Interviewer: The target is a bacterial HD domain-containing protein: MATLEQAIAFAAKQHAGQVDKANAPYILHPLRVMLNVPNIEHKIIAVLHDVLEDTETSIEDLQALGFQPHIIEAIVALTKQKVSHEYKPLNGPYKTLWRVL

The starting minibinder is: SKRARELGREGGPRYIADAGYYSPEDIKEQLRYIAELARENGIDPKKILELLKDNPVFREAAEEVIKEVEAQ

Here is the predicted structure of the unmutated complex.
Amino acid sequence: MATLEQAIAFAAKQHAGQVDKANAPYILHPLRVMLNVPNIEHKIIAVLHDVLEDTETSIEDLQALGFQPHIIEAIVALTKQKVSHEYKPLNGPYKTLWRVL
Amino acid sequence: SKRARELGREGGPRYIADAGYYSPEDIKEQLRYIAELARENGIDPKKILELLKDNPVFREAAEEVIKEVEAQ
């Protein structure tokens, strides 16, 4: 089962070479968001929340690393919510997470 | 991202083709803030900074901030 440390390391690797509008290393954004949410599962989701949208990461990559299906589903839902105005907000235990992302 | 641009969204990352990141001092300032946040979350700030050291962009800055954290 993948850990928070493994999620942080993976996000740092996948975002390597990316920058934000201010030319700051992009990985600093997921790190700051992760540090502003509670509990380990929310932190894993937060630090990975942009990898499907903004890197070459696939769902299969996350599965192979050992992230649980419900964590991957949350990341997928956040990705759909960010790119679709017609997508309904997250439901279930992670519905408030989008407010801090 | 390609999808965000297609839907008119802004704010995704981009790659620097010919330019580097922030100055070394700017990077250190951001890492100090990350270290402060980690401490507030009960996470060892050195542990996070050590993970970033493997990235050449952060290595020198992370090493320096780790020394600062250890001195506190």
């Amino acid at each position: 089962m993948a850990t928070l440390e493994q999620a942080i390391a993976f996000a740092a690797k996948q975002h390597a070479g990316q920058v934000d509008k201010a030319n700051a290393p992009y990985i600093l954004h997921p790190l700051r968001v992760m540090l502003n949410v509670p509990n380990i599962e929310h932190k894993i989701i937060a630090v990975l929340h942009d990898v499907l949208e903004d890197t070459e990461t696939s769902i299969e990559d996350l599965q192979a690393l050992g992230f649980q299906p419900h964590i991957i589903e949350a990341i997928v839902a956040l990705t759909k919510q960010k790119v679709s105005h017609e997508y309904k907000p997250l439901n279930g235990p992670y519905k408030t997470l989008w407010r801090v992302l | 991202s390609k999808r965000a641009r297609e839907l008119g969204r802004e704010g995704g990352p981009r790659y620097i083709a010919d330019a580097g990141y922030y100055s070394p001092e700017d990077i250190k300032e951001q890492l100090r803030y990350i270290a402060e946040l980690a401490r507030e979350n009960g996470i060892d700030p050195k542990k996070i900074l050590e993970l970033l050291k493997d990235n050449p962009v952060f290595r020198e800055a992370a090493e320096e901030v780790i020394k600062e954290v250890e001195a506190q």

Designer: Every structure and every effect on binding here comes from computation, not experiment.

Interviewer: What's the verdict on R14H+Y21I+L31I?

Designer: Unfavourable, with weaker predicted binding and no reliable placement on the target. In the baseline, binder R14 hydrogen-bonds to target N23, Y21 to the backbone of target G17, and both touch target V19. Isoleucine cannot replace Y21's side-chain hydrogen bond, which may matter. Binder L31 only grazes the target.

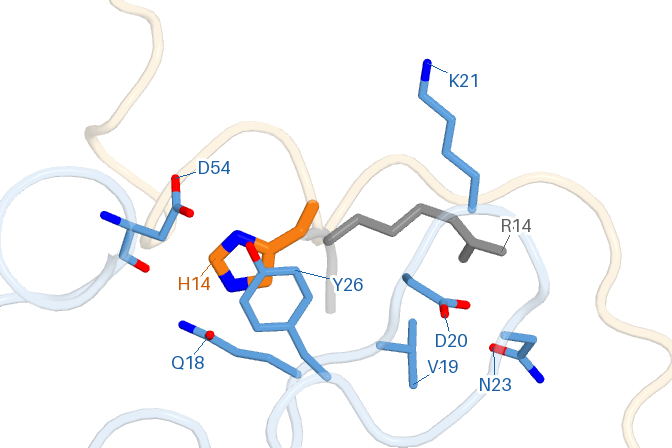
R14H near target V19 and N23, with the old side chain gray, the new one orange and target residues blue. Each close-up shows one of several predicted models, with close polar atoms joined by dashes; the text counts only contacts that most of the models share.

Interviewer: Any binding benefit from Y21W+I34L+K47Q?

Designer: None. It's a predicted liability, and the binder's position becomes uncertain. Binder I34 rests against target L31, R32 and L35, which leucine might fit differently. Glutamine lacks the charge for K47's salt bridge to target E5, and tryptophan lacks Y21's hydroxyl.

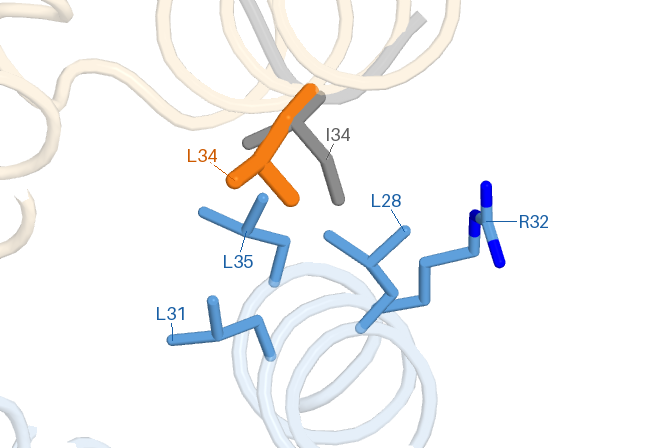
I34L beside target L31, R32 and L35.

Interviewer: Does P13E+F58K favour binding or disfavour it?

Designer: Strongly disfavours it in the model, leaving no dependable complex. Binder P13 nestles against target Q18, Y26 and D54, while F58 covers target P25, I27 and L28. Glutamate near an aspartate and lysine on a nonpolar patch both look costly.

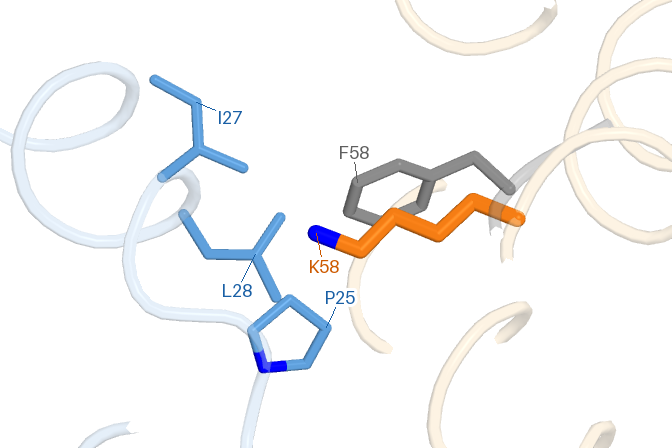
F58K, overlaid on the earlier pose, beside target P25, I27 and L28.

Interviewer: If G11N+G12S+L51M were made, would binding suffer?

Designer: Yes, predicted binding would suffer, with no clear docking. The binder's glycines only brush the target around Y26, but may let their loop bend as needed. Methionine could also disturb L51's fit against target E5 and I8.

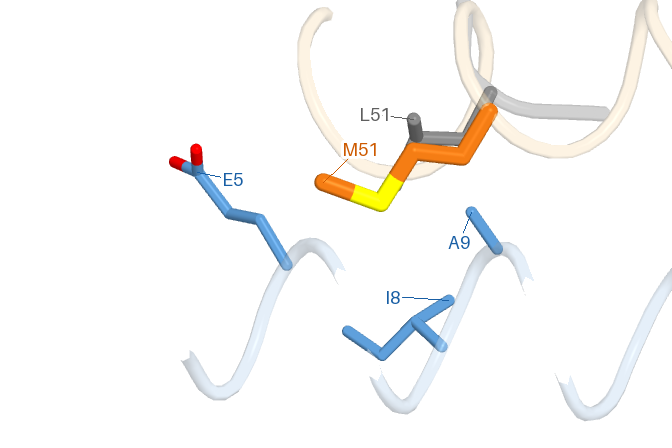
L51M beside target E5, I8 and A9.

Interviewer: Predict the consequence of G12L+I16E+L37F for target engagement.

Designer: Probably much weaker engagement, with no settled arrangement. Binder I16 touches target V19 and L37 touches target L35. Charge at the first nonpolar contact, a rigid ring at the second, or a stiffer loop could each be responsible.

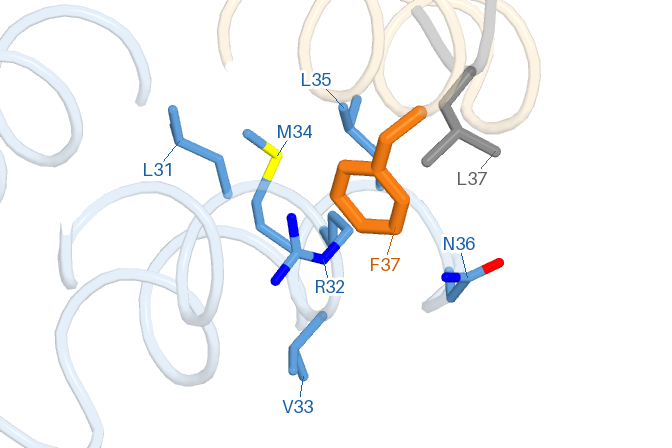
L37F, overlaid on the earlier pose, near target R32, L35 and N36.

Interviewer: Does the A38P+L52Y mutant hold on more tightly?

Designer: Seemingly not; its modelled grip loosens greatly and its placement is unreliable. Proline at 38 would likely kink the binder's second helix near target L35. Tyrosine may be too bulky where binder L52 meets target L31.

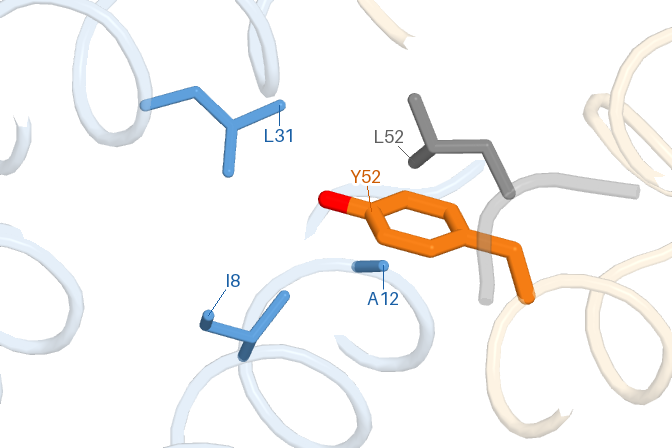
L52Y near target I8, A12 and L31.

Interviewer: What's the verdict on P13F+L52Y?

Designer: Very unfavourable for predicted binding, again without a trustworthy complex. L52Y recurs, but never alone, so it remains only a suspect. Phenylalanine could equally crowd binder P13's site by target Q18 and Y26.

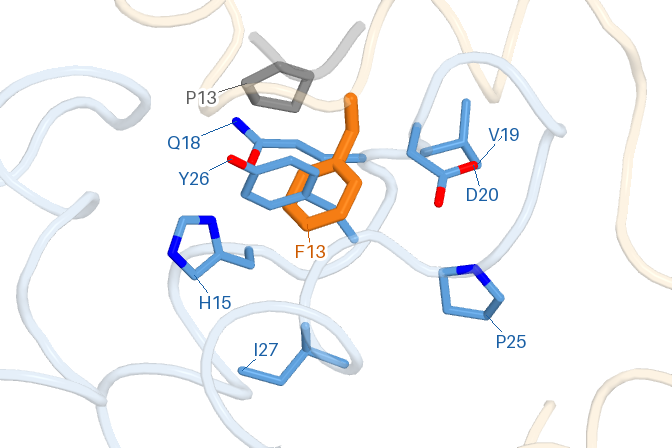
P13F, overlaid on the earlier pose, near target Q18 and Y26.

Interviewer: Any binding benefit from R3Y+P13Q?

Designer: None; binding is predicted to weaken, and the docking is uncertain. Binder R3, in the first helix, has no lasting target contact. That points tentatively to glutamine fitting poorly where the compact P13 sits.

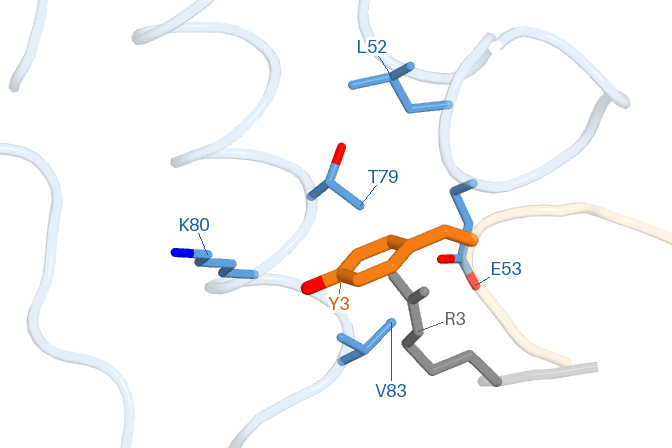
R3Y, overlaid on the earlier pose, near target E53 and V83.

Interviewer: Does E10N+R14F+L31R favour binding or disfavour it?

Designer: Heavily disfavours it, with no convincing complex predicted. Phenylalanine cannot make binder R14's hydrogen bond to target N23, though that bond may be dispensable. Binder E10 and L31 hardly reach the target, but arginine at 31 might upset the binder's own core.

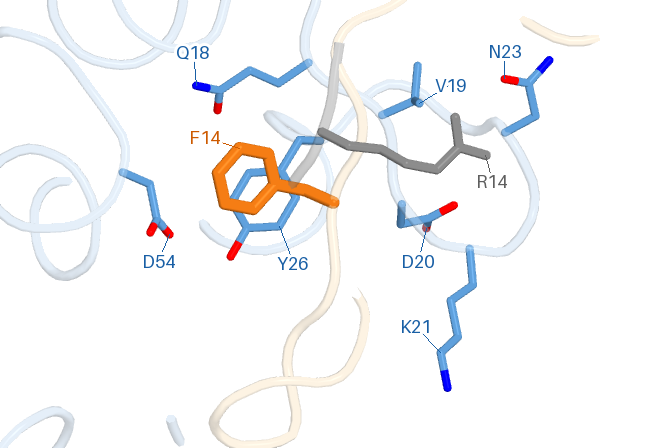
R14F near target V19, K21 and N23.

Interviewer: If R9E+I43H+L51F were made, would binding suffer?

Designer: Yes, severely in the prediction, which cannot place the binder reliably. Binder R9 hydrogen-bonds to target K82's backbone, and glutamate reverses its charge. Binder I43 leans on target K43, and L51 on target E5 and I8; rings might fit neither spot.

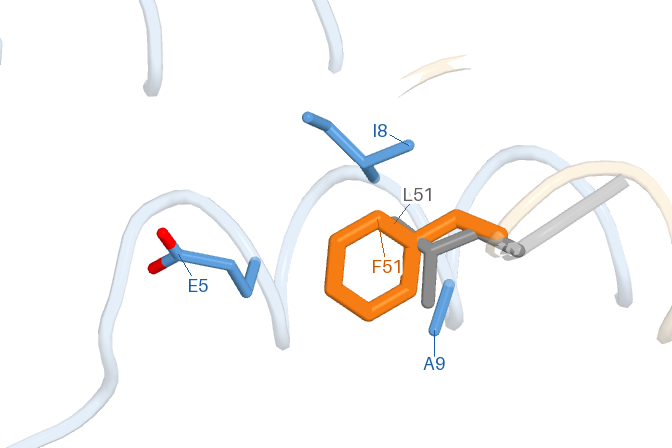
L51F beside target E5, I8 and A9.

Interviewer: Predict the consequence of I27L+L37M+D54E for target engagement.

Designer: Probably much stronger engagement, making this the new baseline. In the second helix, binder L27 reaches target P25, where isoleucine had no stable contact, and M37 stays against target L35. Binder E54, like the aspartate, makes no consistent contact, while L51 gains target A9. Better nonpolar packing is plausible, but no edit can be singled out.

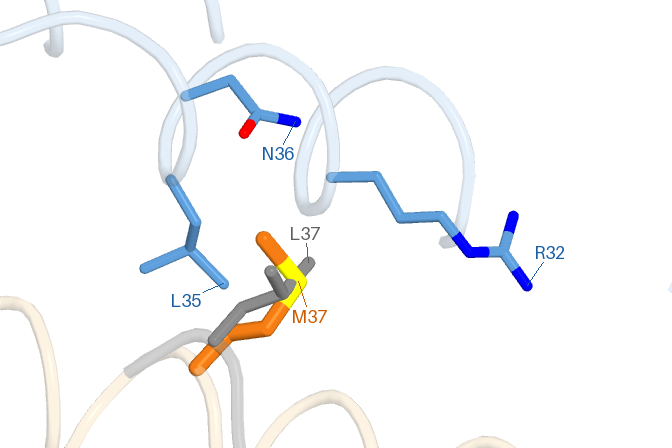
L37M beside target R32, L35 and N36.

Interviewer: Does the R14L+A38F+N41W mutant hold on more tightly?

Designer: Seemingly not; its computed grip is far looser, with no definite docking. Binder N41 hydrogen-bonds to target K43 and the backbone of target L35. Tryptophan probably cannot reproduce that, and F38 adds bulk nearby. Leucine also gives up R14's polar tip.

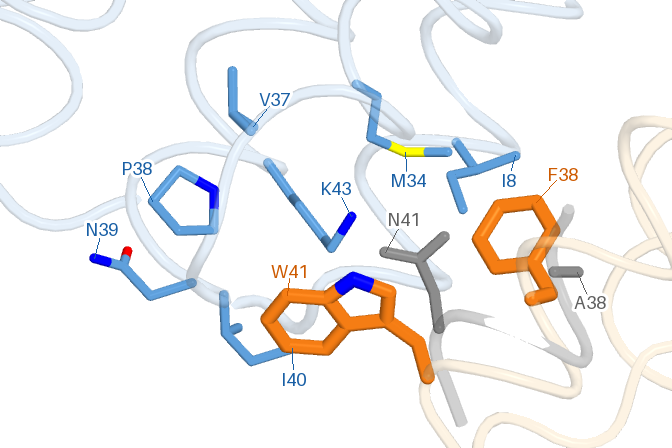
N41W and A38F near target M34, V37 and K43.

Interviewer: What's the verdict on R14Y+I16Y+F58L?

Designer: Favourable: predicted binding improves, and all three edits carry forward. Binder Y14 keeps the backbone hydrogen bond with target V19, loses the bond to N23, and lies against target D20 and K21, perhaps a good surface for a ring. Binder Y16 still touches V19, while L58 keeps only target P25. Elsewhere, binder I48 gains target I8, and E54 gains target A9 and A12, so the benefit may be distributed.

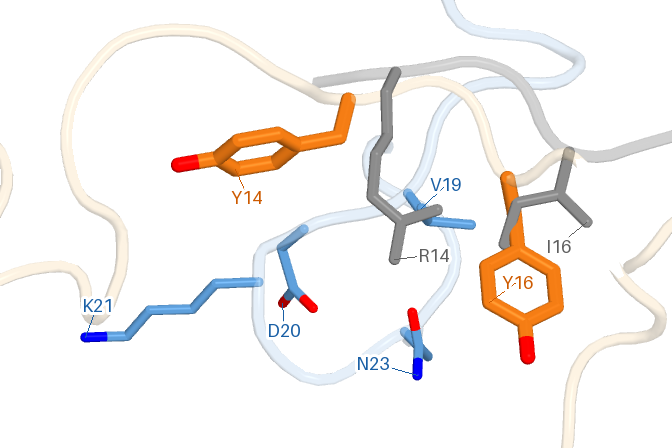
R14Y and I16Y beside target V19, D20, K21 and N23.

Interviewer: Any binding benefit from Y15N+Y16F+A38K?

Designer: None. It's a major predicted liability. Binder Y15 lies on target G17 and Q18, hydrogen-bonding to Q18, whereas asparagine scarcely reaches the surface. Binder F16 moves from target V19 to G17, adding a backbone bond. K38 makes no lasting contact, and nearby N41 loses its packing on target L35 and its bond to target K43. Those losses seem to outweigh the gains.

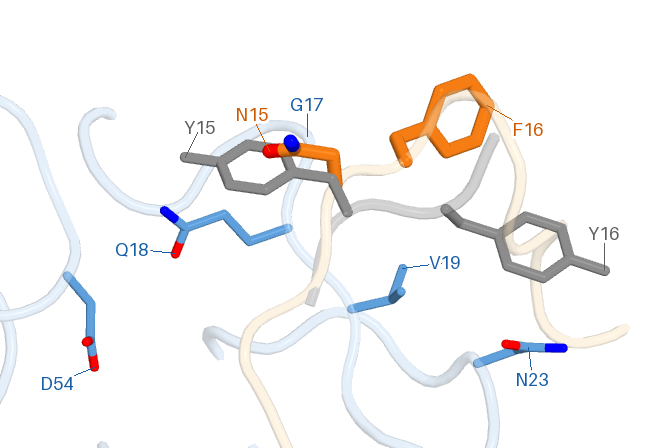
Y16F and Y15N near target G17, Q18 and V19.

Interviewer: Does P13A+Y14R favour binding or disfavour it?

Designer: Neither, the model suggests, so the baseline stays. The binder shifts, neither new residue holds a target contact, and Y16 leaves target V19, although L58 gains target I27. The contacts don't explain why losing so much costs so little.

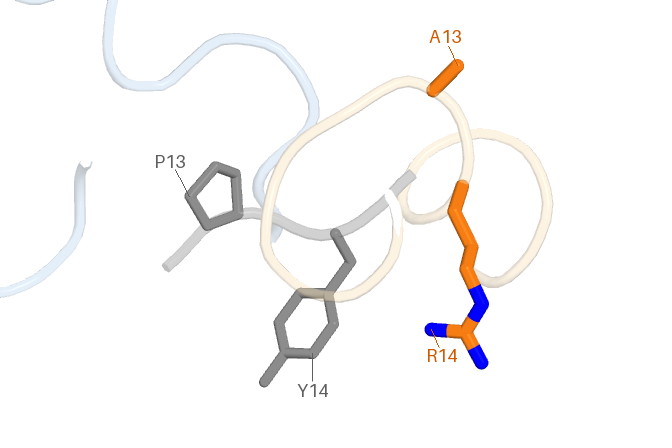
Y14R and P13A, with the old binder overlaid on the new pose and no target residue close enough to draw.

Interviewer: If D26K+Q30D were made, would binding suffer?

Designer: No, predicted binding would actually improve, so this becomes the baseline. Binder D30 still touches target L28, and turns glutamine's hydrogen bond with target R32 into a salt bridge. That charge pairing is the likeliest reason, though position 26, off the interface before and after, could help indirectly. Binder L58 gains target I27, while Y16 loses target V19.

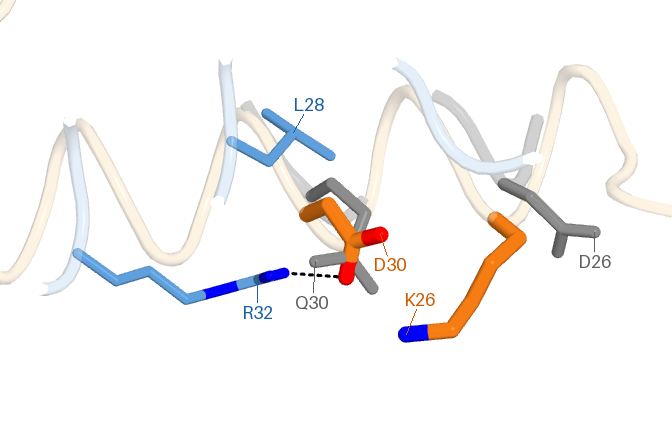
Q30D and D26K, with target L28 and R32.

Interviewer: Predict the consequence of A17Q+E54Y for target engagement.

Designer: Probably no change, and neither edit is kept. Binder position 17 retains its backbone bond to target N23 while its packing moves from target K21 to N23. Binder Y54 rests on target A9 and K13 just as glutamate does, so the ring apparently adds little.

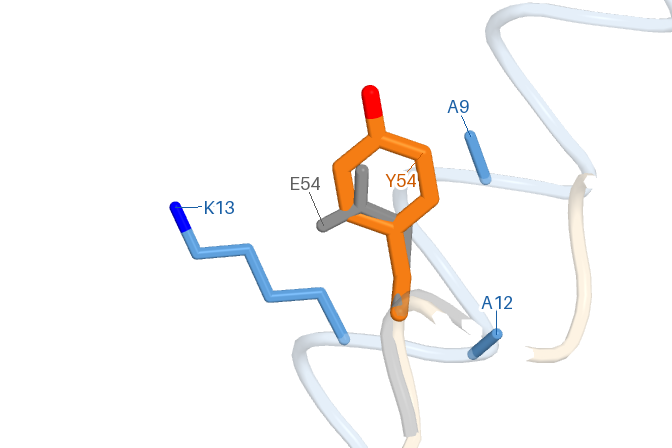
E54Y beside target A9, A12 and K13.

Interviewer: Does the K2P+G12N+L52E mutant hold on more tightly?

Designer: Seemingly not; its predicted grip loosens and the binder shifts. P2 loses K2's backbone bond to target E53, and N12 sits clear of the target. Binder E52 leaves target L31 for A16 and the backbone of G17, while P13 loses target Q18, Y26 and D54. Glutamate plausibly suits that nonpolar site poorly, but the loop edit could also contribute.

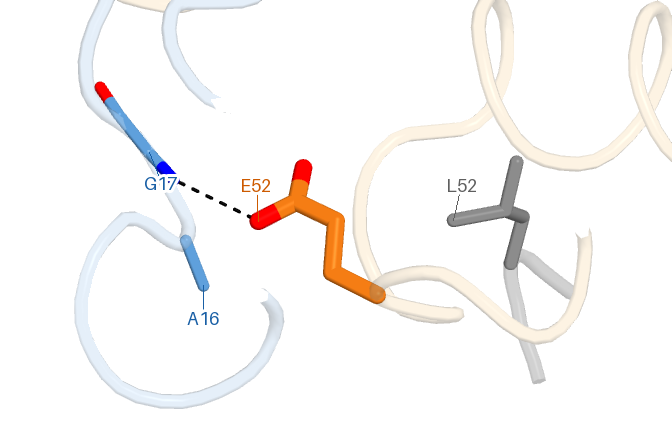
L52E beside target A16 and G17, with the old binder overlaid on the new pose.

Interviewer: Which design comes out best?

Designer: The one carrying R14Y+I16Y+D26K+I27L+Q30D+L37M+D54E+F58L, predicted to bind far better than the start, with a confidently modelled interface: SKRARELGREGGPYYYADAGYYSPEKLKEDLRYIAEMARENGIDPKKILELLKENPVLREAAEEVIKEVEAQ

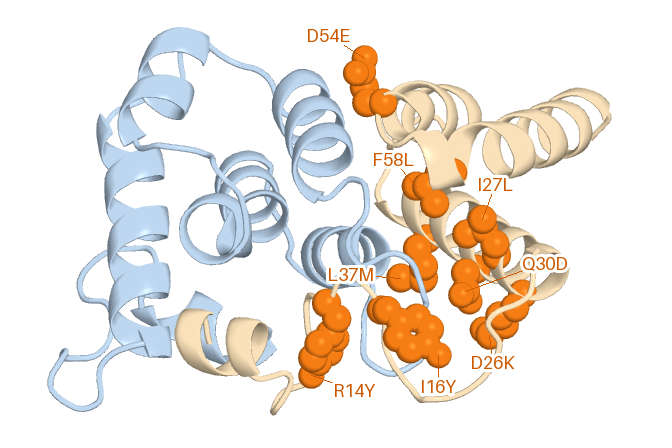
The final complex, with the target pale blue, the binder pale orange and changed side chains as orange spheres.

Interviewer: What does this target want from a binder?

Designer: The predictions favour aliphatic side chains along its nonpolar surface: binder L27 and L58 at target P25, I34 and M37 at L35, I48 and L51 at I8, and L52 at L31. They also favour an acid at binder 30 facing target R32, and retaining N41 to hydrogen-bond with target K43 and L35's backbone.

Along the target's loop from G17 to P25, they favour backbone hydrogen bonds and tyrosines at binder 14, 15 and 22, with a flexible G12 and a compact residue at 13.

They discourage proline within the second helix, rings at binder 37, 38, 41, 51 and 52, and charge at 16, 52 or 58. Since every mutant combines edits, these remain inferences about individual positions.